The target, a Nitrosopumilus output domain-containing protein from unclassified Nitrososphaerota, had this sequence (possibly just one domain): MRDKDNLFGTLVSLAIEQTLIDFNPAVLDKVATRLYEKYQCKIEDCYRHPDYLSDVLKHLFGNSYNSILASIRAKLDEFSYQEPISKFLGDLEK

The starting antibody Fv, numbered sequentially along each chain, was: VH: QVQLVESGPALVKPTQTLTLTCSFSGFSLDNSPLGISWIRQPPGKALEWLALIERDDDKHYSSSLKTRLTISKDTSKSQVVLTMTNMDPVDTATYYCARDYISLLYKSHLFYLWGRGTLVTVSS VL: QPVLTQPPSASGTPGQRVTISCSGSSSNIGSRGVSWYQQVPGTAPKLLIYGNNQRPSGVPDRFSGSKSATSASLAISGLQSEDEADYYCAASDGSSLYTVVFGGGTKLTVL

Predicted structure:
């Protein structure tokens, strides 16, 4: 299997997926579909493309966007000492 | 909108092969972490999970029925297909397809969206 | 015979609190998250609870779940006539998270 980047990518993917499921299960499908349509991107690719995720979340979820973002941060908070995770969160929030 | 619709209803004779289609819309099976499961329910009885297909063609089957089951997808038609061989009257049931998320955090399946179900009757 | 054991029936009157038990083993409930489904007769099941106690959006907060050791419980507070339905617990079983077993179901009657 892959190196440390695969581990962090997996953690980020799980955080995104569970956040969207907890918010509303249909939302995960909606976000995944839009990422694919616009960027040919899957949820697991968002670790390397936080800008794609941010763009999709902003377009789909106006007043819910900040809530979704806060929930992703909360799920990754215990790992935020790791530079790749803190970089992902910083880039996602731009 | 995310939607699932089972084919049927169906009437099959003992020993015949059942083919059920789950037509879906509002998502891409290949690009989403969720899968599609088949679950059946004999009249007046409990639910029984049959099979799961996920993206990347990952497939999982009930251990008691795995020799009789094949699950596949046809992405060009937005369909998942279940095939069950050697049908018997005890296989009479309502068959459902369901959107299946497996949470690794909670170690739990979420069958959060179900089709309406389709009655399959097996009789001679 | 279902791997997860539920009482075949339960009953209550409007406003009461009712609990439905689900008894399993270390290979399922003891190590895995429990889900609960409501099935109104003639309709498909609806997800009520996942991960033992997580309530998806749109499910009333009078539905709650809990787990202790190898048993799980669904509680319905403020019972309403519309709660009359069959209730099923579910969990993964064995060495794989991919396989699912359901309880035998509990028919809830609202008197």
């Amino acid at each position: 299997m892959r190196d440390k980047d695969n581990l962090f990518g997996t953690l980020v993917s799980l955080a995104i997926e569970q956040t969207l499921i907890d918010f509303n299960p249909a939302v995960l499908d909606k976000v995944a579909t839009r990422l694919y349509e616009k960027y040919q991107c899957k949820i697991e690719d968002c670790y390397r493309h936080p800008d794609y995720l941010s763009d999709v979340l902003k377009h789909l979820f106006g007043n819910s966007y900040n809530s979704i973002l806060a929930s992703i941060r909360a799920k990754l908070d215990e790992f935020s000492y790791q530079e790749p995770i803190s970089k992902f969160l910083g880039d996602l929030e731009k | 909108q995310v939607q699932l619709v089972e084919s049927g209803p169906a009437l099959v004779k003992p020993t015949q092969t059942l083919t059920l289609t789950c037509s879906f819309s509002g998502f891409s099976l290949d690009n989403s972490p969720l899968g599609i499961s088949w679950i059946r329910q004999p009249p007046g009885k409990a639910l029984e999970w049959l099979a799961l297909i996920e993206r990347d063609d990952d497939k999982h089957y009930s251990s008691s029925l795995k020799t009789r089951l094949t699950i596949s997808k046809d992405t060009s038609k937005s369909q998942v297909v279940l095939t069950m061989t050697n049908m018997d009257p005890v296989d009479t049931a309502t068959y459902y397809c369901a959107r299946d998320y497996i949470s690794l955090l909670y170690k739990s399946h979420l069958f959060y969206l179900w089709g309406r179900g389709t009655l399959v009757t097996v009789s001679s | 015979q279902p791997v997860l054991t539920q009482p075949p029936s339960a009953s209550g009157t409007p406003g009461q609190r009712v609990t439905i038990s689900c008894s399993g083993s270390s290979s399922n409930i003891g190590s895995r998250g429990v889900s609960w489904y409501q099935q109104v007769p003639g309709t498909a099941p609806k997800l009520l609870i996942y991960g033992n106690n997580q309530r998806p959006s749109g499910v009333p907060d009078r539905f709650s779940g809990s787990k202790s050791a190898t048993s799980a419980s669904l509680a319905i507070s403020g019972l309403q006539s519309e709660d009359e339905a069959d209730y099923y617990c579910a969990a993964s079983d064995g060495s794989s998270l991919y396989t699912v077993v359901f309880g035998g179901g509990t028919k809830l009657t609202v008197l």

The site was largely helical, mixing the target's hydrophobic Leu14, Ile21, Pro25 and Leu28 with its acidic Glu17, Asp22, Asp29 and Glu44. Heavy-chain loops made most of the contacts. Every structure and binding effect described here is a computational prediction, not a measurement.

The first step put phenylalanine in place of heavy-chain Leu34. Honestly, the mutant looked like a large setback for predicted binding. The leucine had rested against target Leu28, and the variant could not be placed reliably. A broad, rigid ring may not have fitted there.

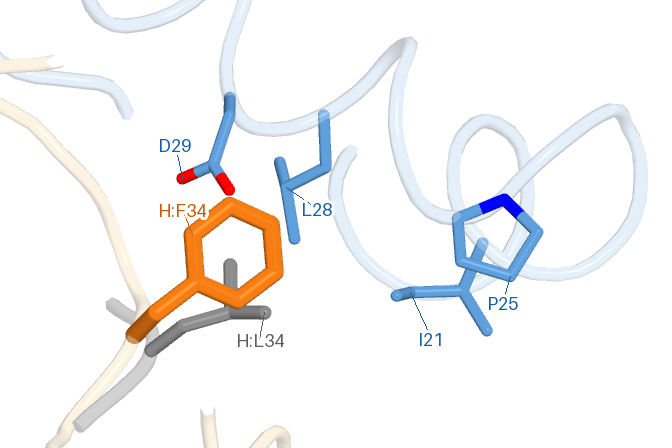
Phenylalanine in place of heavy-chain Leu34 near target Leu28 and Asp29, with the old side chain gray, the new one orange and target residues blue. Only one of the repeated predictions is pictured each time, with dashes for its possible hydrogen bonds; only those that persist from model to model count as bonds in the text.

As for tyrosine, leucine, glutamine and histidine in place of heavy-chain Asp30, Asn31, Tyr101 and Tyr112, respectively, the binder ended up with far worse predicted binding. Tyr101 had hydrogen-bonded to target Glu17 while lying against Ile21 and Leu28; Tyr112 had covered target Pro25 and Ala26 and hydrogen-bonded to Asp29. No dependable pose remained. Losing rings that combined packing with a polar tip was a plausible cause, though no replacement was tested alone.

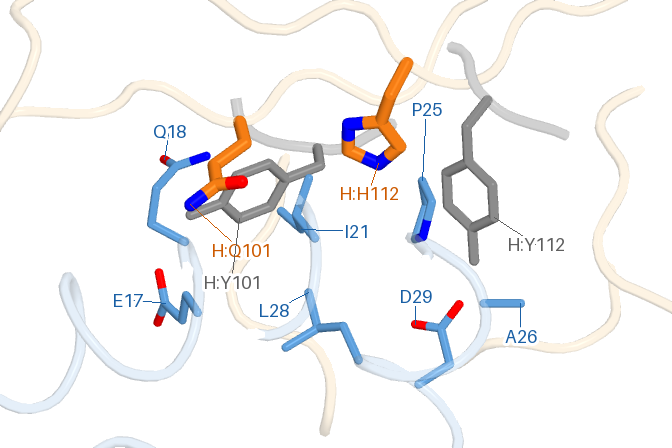
Glutamine and histidine in place of heavy-chain Tyr101 and Tyr112, near target Glu17, Ile21, Pro25 and Asp29.

With threonine in place of heavy-chain Ser103 and glutamate in place of light-chain Tyr50, predicted affinity decreased. The old residues had hydrogen-bonded to target Gln18 and Asp22, respectively, and the new arrangement was uncertain. Glutamate may have repelled Asp22, but the threonine could also have contributed.

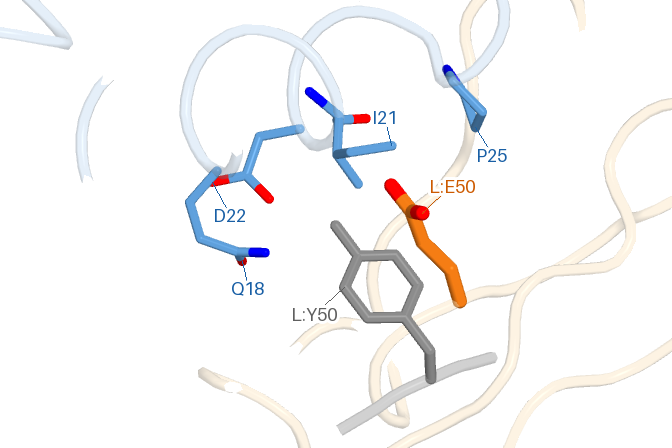
Glutamate in place of light-chain Tyr50, near target Ile21 and Asp22.

Next came a binder carrying arginine in place of heavy-chain Ser28 and lysine in place of heavy-chain Asp30, which was predicted to underperform the running best badly. Its pose was unresolved. Ser28 had made no consistent contact and Asp30 had only grazed target Lys42, so the contacts did little to explain the loss.

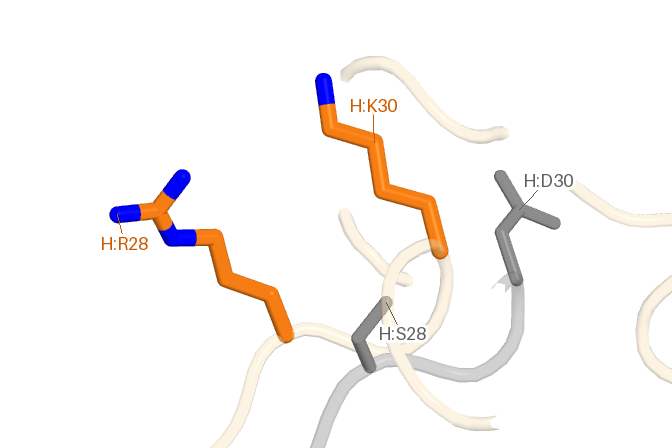
Arginine and lysine in place of heavy-chain Ser28 and Asp30, with no target residue close enough to draw.

The following step tried glutamate in place of heavy-chain Asp56, in CDR-H2. The computed verdict was a gain, and this became the running best. Neither residue steadily touched the target, so any effect was presumably indirect. The pose shifted: heavy-chain Ser32 traded its hydrogen bond with target Asp29 for one with Thr33, and heavy-chain Pro33 moved onto target Ala32 and Tyr36.

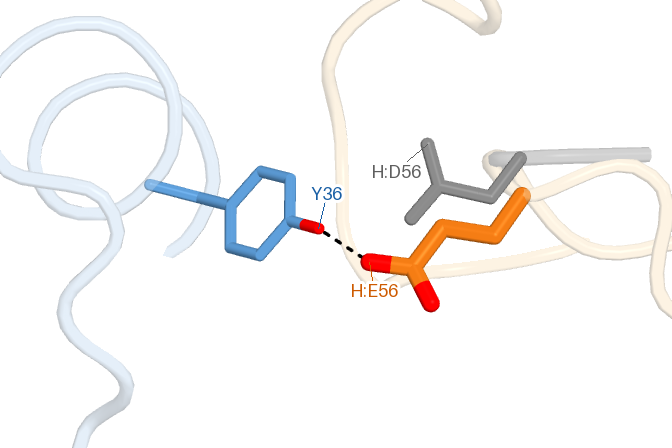
Glutamate in place of heavy-chain Asp56, near target Tyr36.

The mutant with aspartate in place of heavy-chain Leu105 looked like a step backward in predicted binding. In the running best, the leucine lay against target Ser13 and Leu14; aspartate merely brushed Gln18, and the pose moved. A short, charged side chain probably made a poor partner for target Leu14.

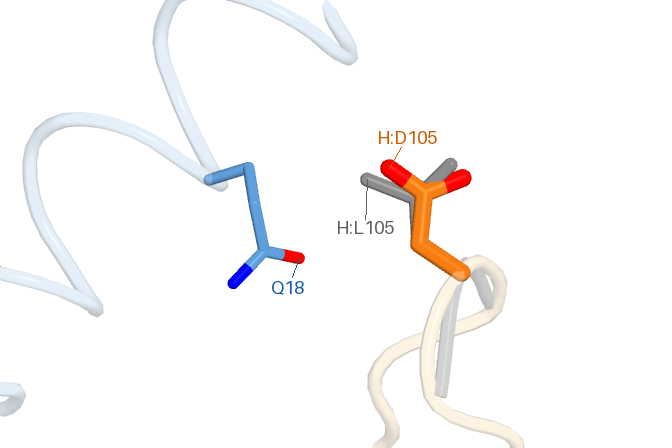
Aspartate in place of heavy-chain Leu105, near target Gln18.

As for asparagine in place of heavy-chain Arg99, the binder was predicted to bind far worse. Arginine had formed a salt bridge from CDR-H3 to target Asp29, and the variant found no convincing pose. Asparagine lacks both the reach and the charge, suggesting that this pairing anchored the interface.

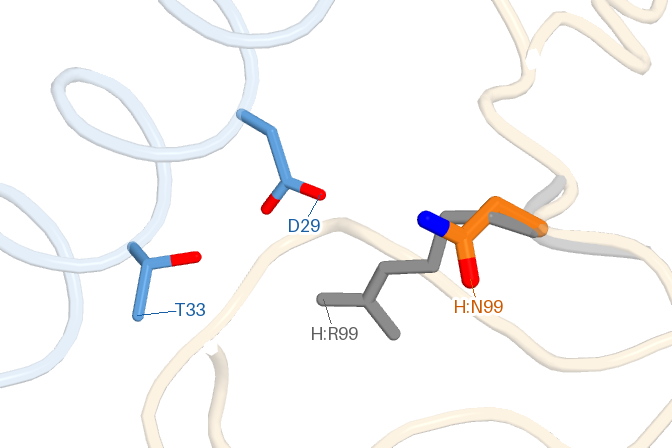
Asparagine in place of heavy-chain Arg99, near target Asp29 and Thr33.

With isoleucine in place of heavy-chain Pro33, modelled affinity decreased sharply. Proline had sat against target Ala32 and Tyr36, whereas the variant had no settled placement. Isoleucine is also hydrophobic, so proline's compact shape or its restraint of the CDR-H1 backbone may have been what mattered.

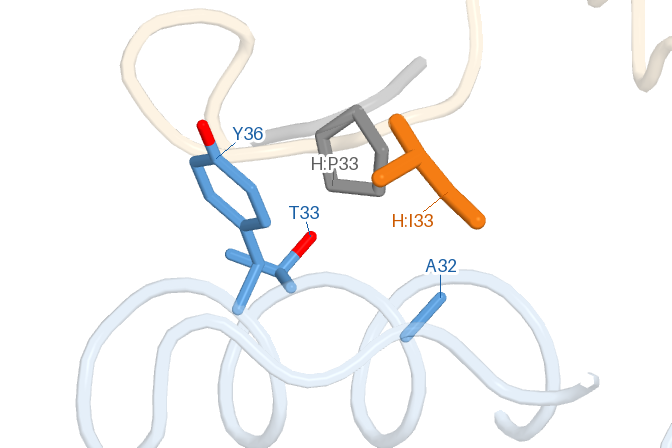
Isoleucine in place of heavy-chain Pro33, near target Ala32 and Tyr36.

A binder carrying histidine in place of heavy-chain Ser103 and leucine in place of light-chain Gln54 was predicted to underperform the running best. Histidine hydrogen-bonded to target Gln18 instead of serine's partner Glu17, and heavy-chain Tyr106 lost its own bond to Gln18. Leucine gave up glutamine's faint contact with that same target residue. The new bond may simply have displaced an existing one.

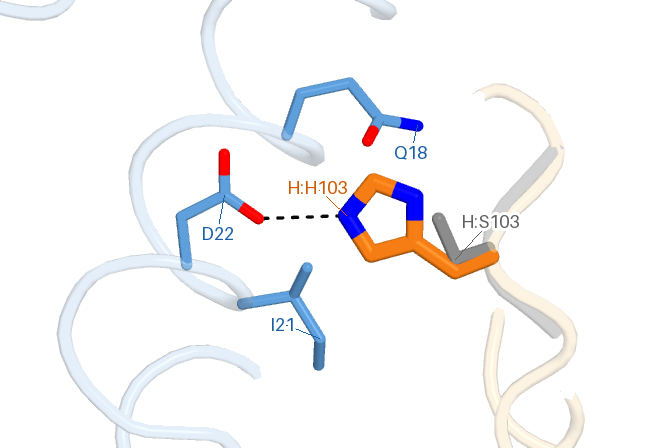
Histidine in place of heavy-chain Ser103, near target Gln18, Ile21 and Asp22.

Isoleucine and glutamine were then tried in place of heavy-chain Leu105 and Leu110, respectively. The computed verdict was a loss. Isoleucine kept contact with target Leu14 but not Ser13, while glutamine exchanged a glancing touch on target Ile21 for a hydrogen bond to Gln18. The pose also shifted, obscuring which change was responsible.

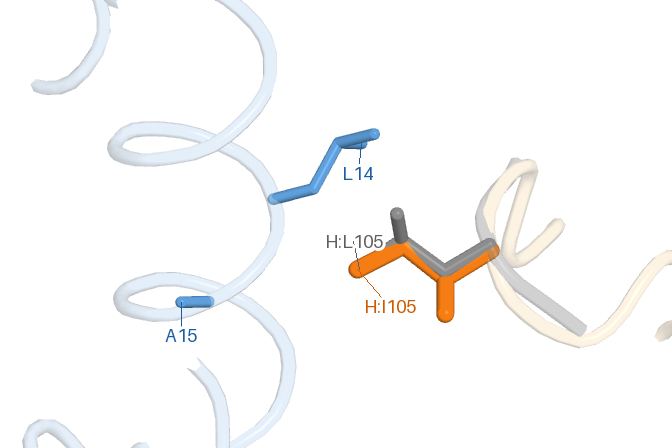
Isoleucine in place of heavy-chain Leu105, near target Leu14 and Ala15.

The mutant with alanine in place of heavy-chain Asn31 and threonine in place of heavy-chain Ile102 looked like an improvement in predicted binding, and both were carried forward. Asparagine had lain against target Glu37; alanine settled on Tyr36, whose ring could suit a small methyl group. Position 102 made no lasting contact either way. In the shifted pose, heavy-chain Ser32 regained target Asp29, and the backbone of heavy-chain Ser28 hydrogen-bonded to target Thr33. Neither replacement could be credited alone.

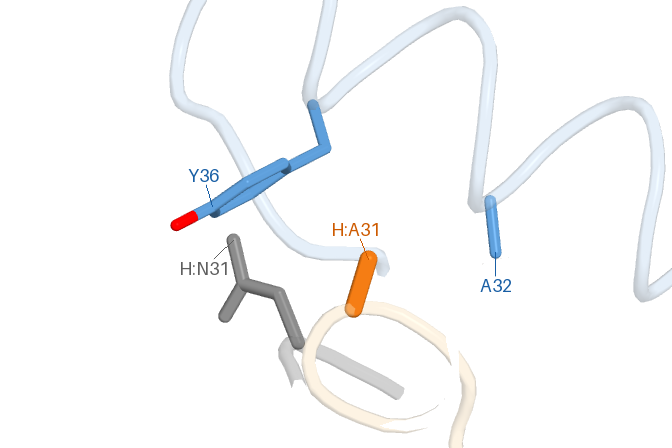
Alanine in place of heavy-chain Asn31, near target Ala32 and Tyr36.

As for leucine in place of heavy-chain Pro33 and methionine in place of heavy-chain Leu34, predicted binding ended up far worse. Proline had now been touching target Glu17 and Leu28, and leucine kept only Glu17. Methionine retained target Leu28 and added Asp29, but the heavy-chain Ser28 backbone bond disappeared. Given the earlier isoleucine result, losing proline was the likelier cause.

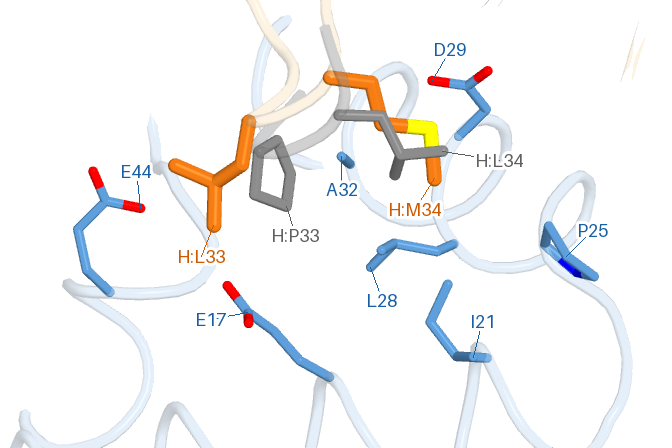
Leucine and methionine in place of heavy-chain Pro33 and Leu34, near target Glu17, Leu28 and Asp29.

With tryptophan in place of heavy-chain Leu110 and lysine in place of light-chain Tyr50, predicted affinity was roughly maintained, and neither was kept. Lysine turned a hydrogen bond with target Asp22 into a salt bridge. Tryptophan only skimmed target Gln18, as leucine had Ile21, while heavy-chain Ser103, Leu105 and Tyr106 lost contact with Gln18. Gains and losses may have cancelled.

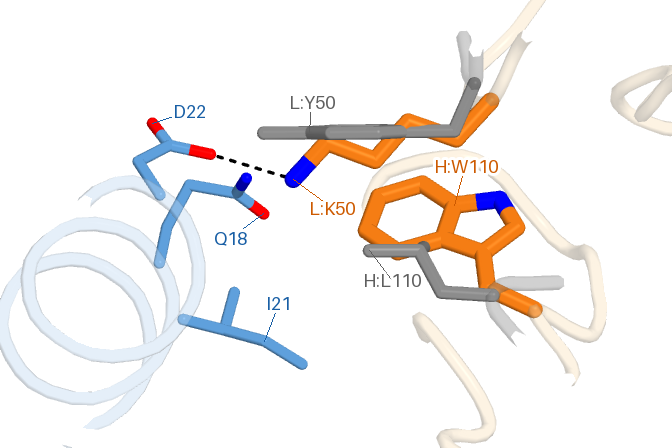
Tryptophan in place of heavy-chain Leu110 and lysine in place of light-chain Tyr50, near target Gln18, Ile21 and Asp22.

A binder carrying isoleucine in place of heavy-chain Tyr101 and serine in place of heavy-chain Tyr112 was predicted to fall far short of the running best. No trustworthy pose emerged. Isoleucine could not hydrogen-bond to target Glu17, and serine was probably too small to cover target Pro25 and Ala26.

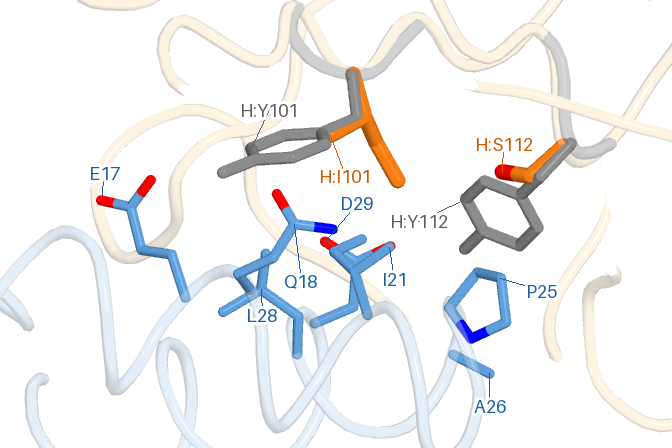
Isoleucine and serine in place of heavy-chain Tyr101 and Tyr112, near target Glu17, Ile21, Pro25 and Asp29.

Another step put glutamine in place of heavy-chain Asp100 and lysine in place of light-chain Gln54. The computed verdict was a gain, and both joined the running best. Position 100 stayed off the target, while lysine newly reached target Asp22. Heavy-chain Leu110 gained packing against target Pro25, although light-chain Tyr50 lost its bond to Asp22. Both replacements made the binder less negative, which may have suited this acidic surface.

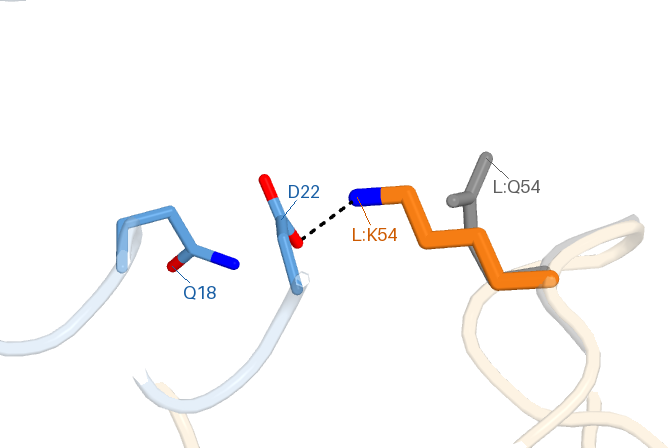
Lysine in place of light-chain Gln54, near target Gln18 and Asp22.

The mutant with serine in place of heavy-chain Pro33 and asparagine in place of heavy-chain Tyr112 looked much worse in predicted binding. Proline had contacted target Leu28, and tyrosine had spanned target Pro25, Ala26 and Asp29. The variant's placement was unreliable, perhaps because small polar residues could replace neither ring.

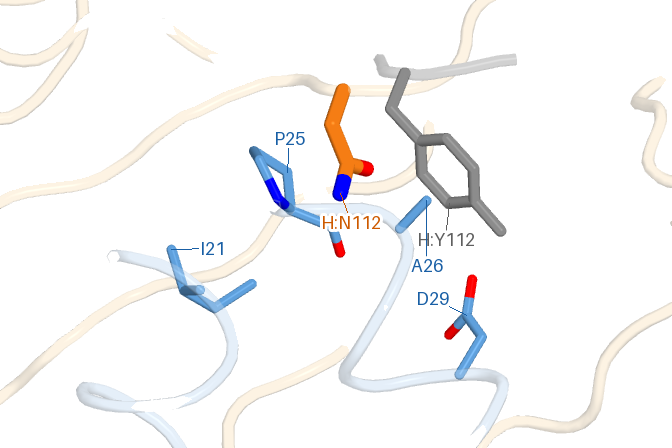
Asparagine in place of heavy-chain Tyr112, near target Pro25, Ala26 and Asp29.

As for methionine, glutamine and arginine in place of heavy-chain Leu34, Ser103 and Tyr106, respectively, plus glutamate in place of light-chain Asp93, the binder ended up with better predicted binding, and all were kept. Arginine preserved the packing against target Gln18 and added a salt bridge to Asp22, despite approaching the positive Lys75. Flexible methionine matched leucine's contacts with target Leu28 and Asp29. Glutamine grazed target Ile21 rather than Gln18, and light-chain position 93 stayed clear. The salt bridge was an appealing explanation but was never isolated.

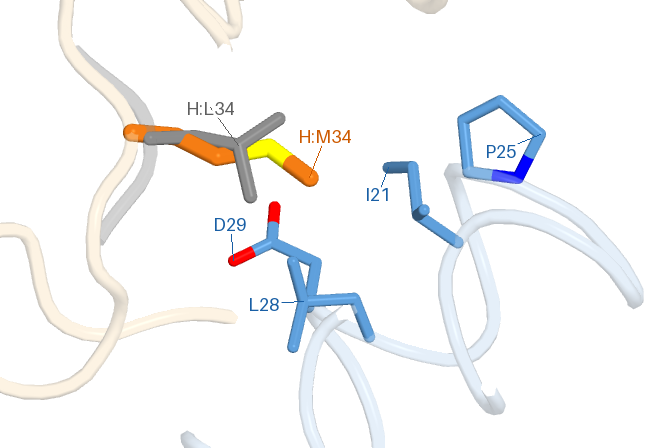
Methionine in place of heavy-chain Leu34, near target Leu28 and Asp29.

That design was the overall best, with a confidently modelled interface and far better predicted binding than the start: VH: QVQLVESGPALVKPTQTLTLTCSFSGFSLDASPMGISWIRQPPGKALEWLALIEREDDKHYSSSLKTRLTISKDTSKSQVVLTMTNMDPVDTATYYCARQYTQLLRKSHLFYLWGRGTLVTVSS VL: QPVLTQPPSASGTPGQRVTISCSGSSSNIGSRGVSWYQQVPGTAPKLLIYGNNKRPSGVPDRFSGSKSATSASLAISGLQSEDEADYYCAASEGSSLYTVVFGGGTKLTVL

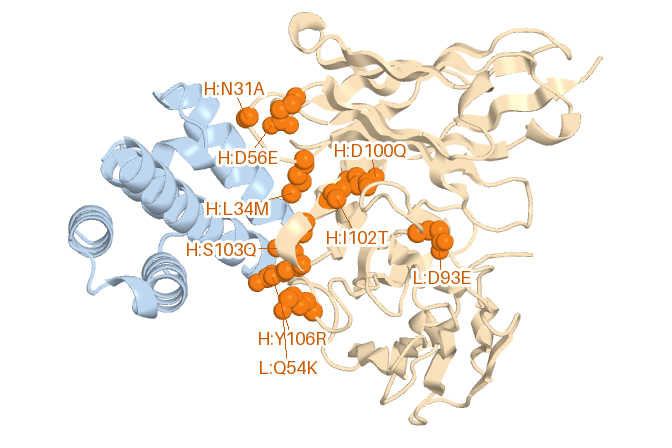
The whole final complex, with the target pale blue, the binder pale orange and side chains differing from the start as orange spheres.

The predictions favored a heavy-chain core of Arg99 paired with target Asp29, Tyr101 across target Glu17, Ile21 and Leu28, and Tyr112 over target Pro25, Ala26 and Asp29, although the tyrosines were only ever changed alongside other residues. Elsewhere in the heavy chain, they favored proline at 33, leucine or methionine at 34 against target Leu28, and leucine at 105 against target Leu14. Alanine at heavy-chain 31 and positive side chains near target Asp22, at heavy-chain 106 and light-chain 54, belonged to combinations predicted to improve binding. They argued against phenylalanine at heavy-chain 34, aspartate at heavy-chain 105, replacing heavy-chain Pro33, Arg99, Tyr101 or Tyr112, and, more tentatively, placing an acid beside target Asp22.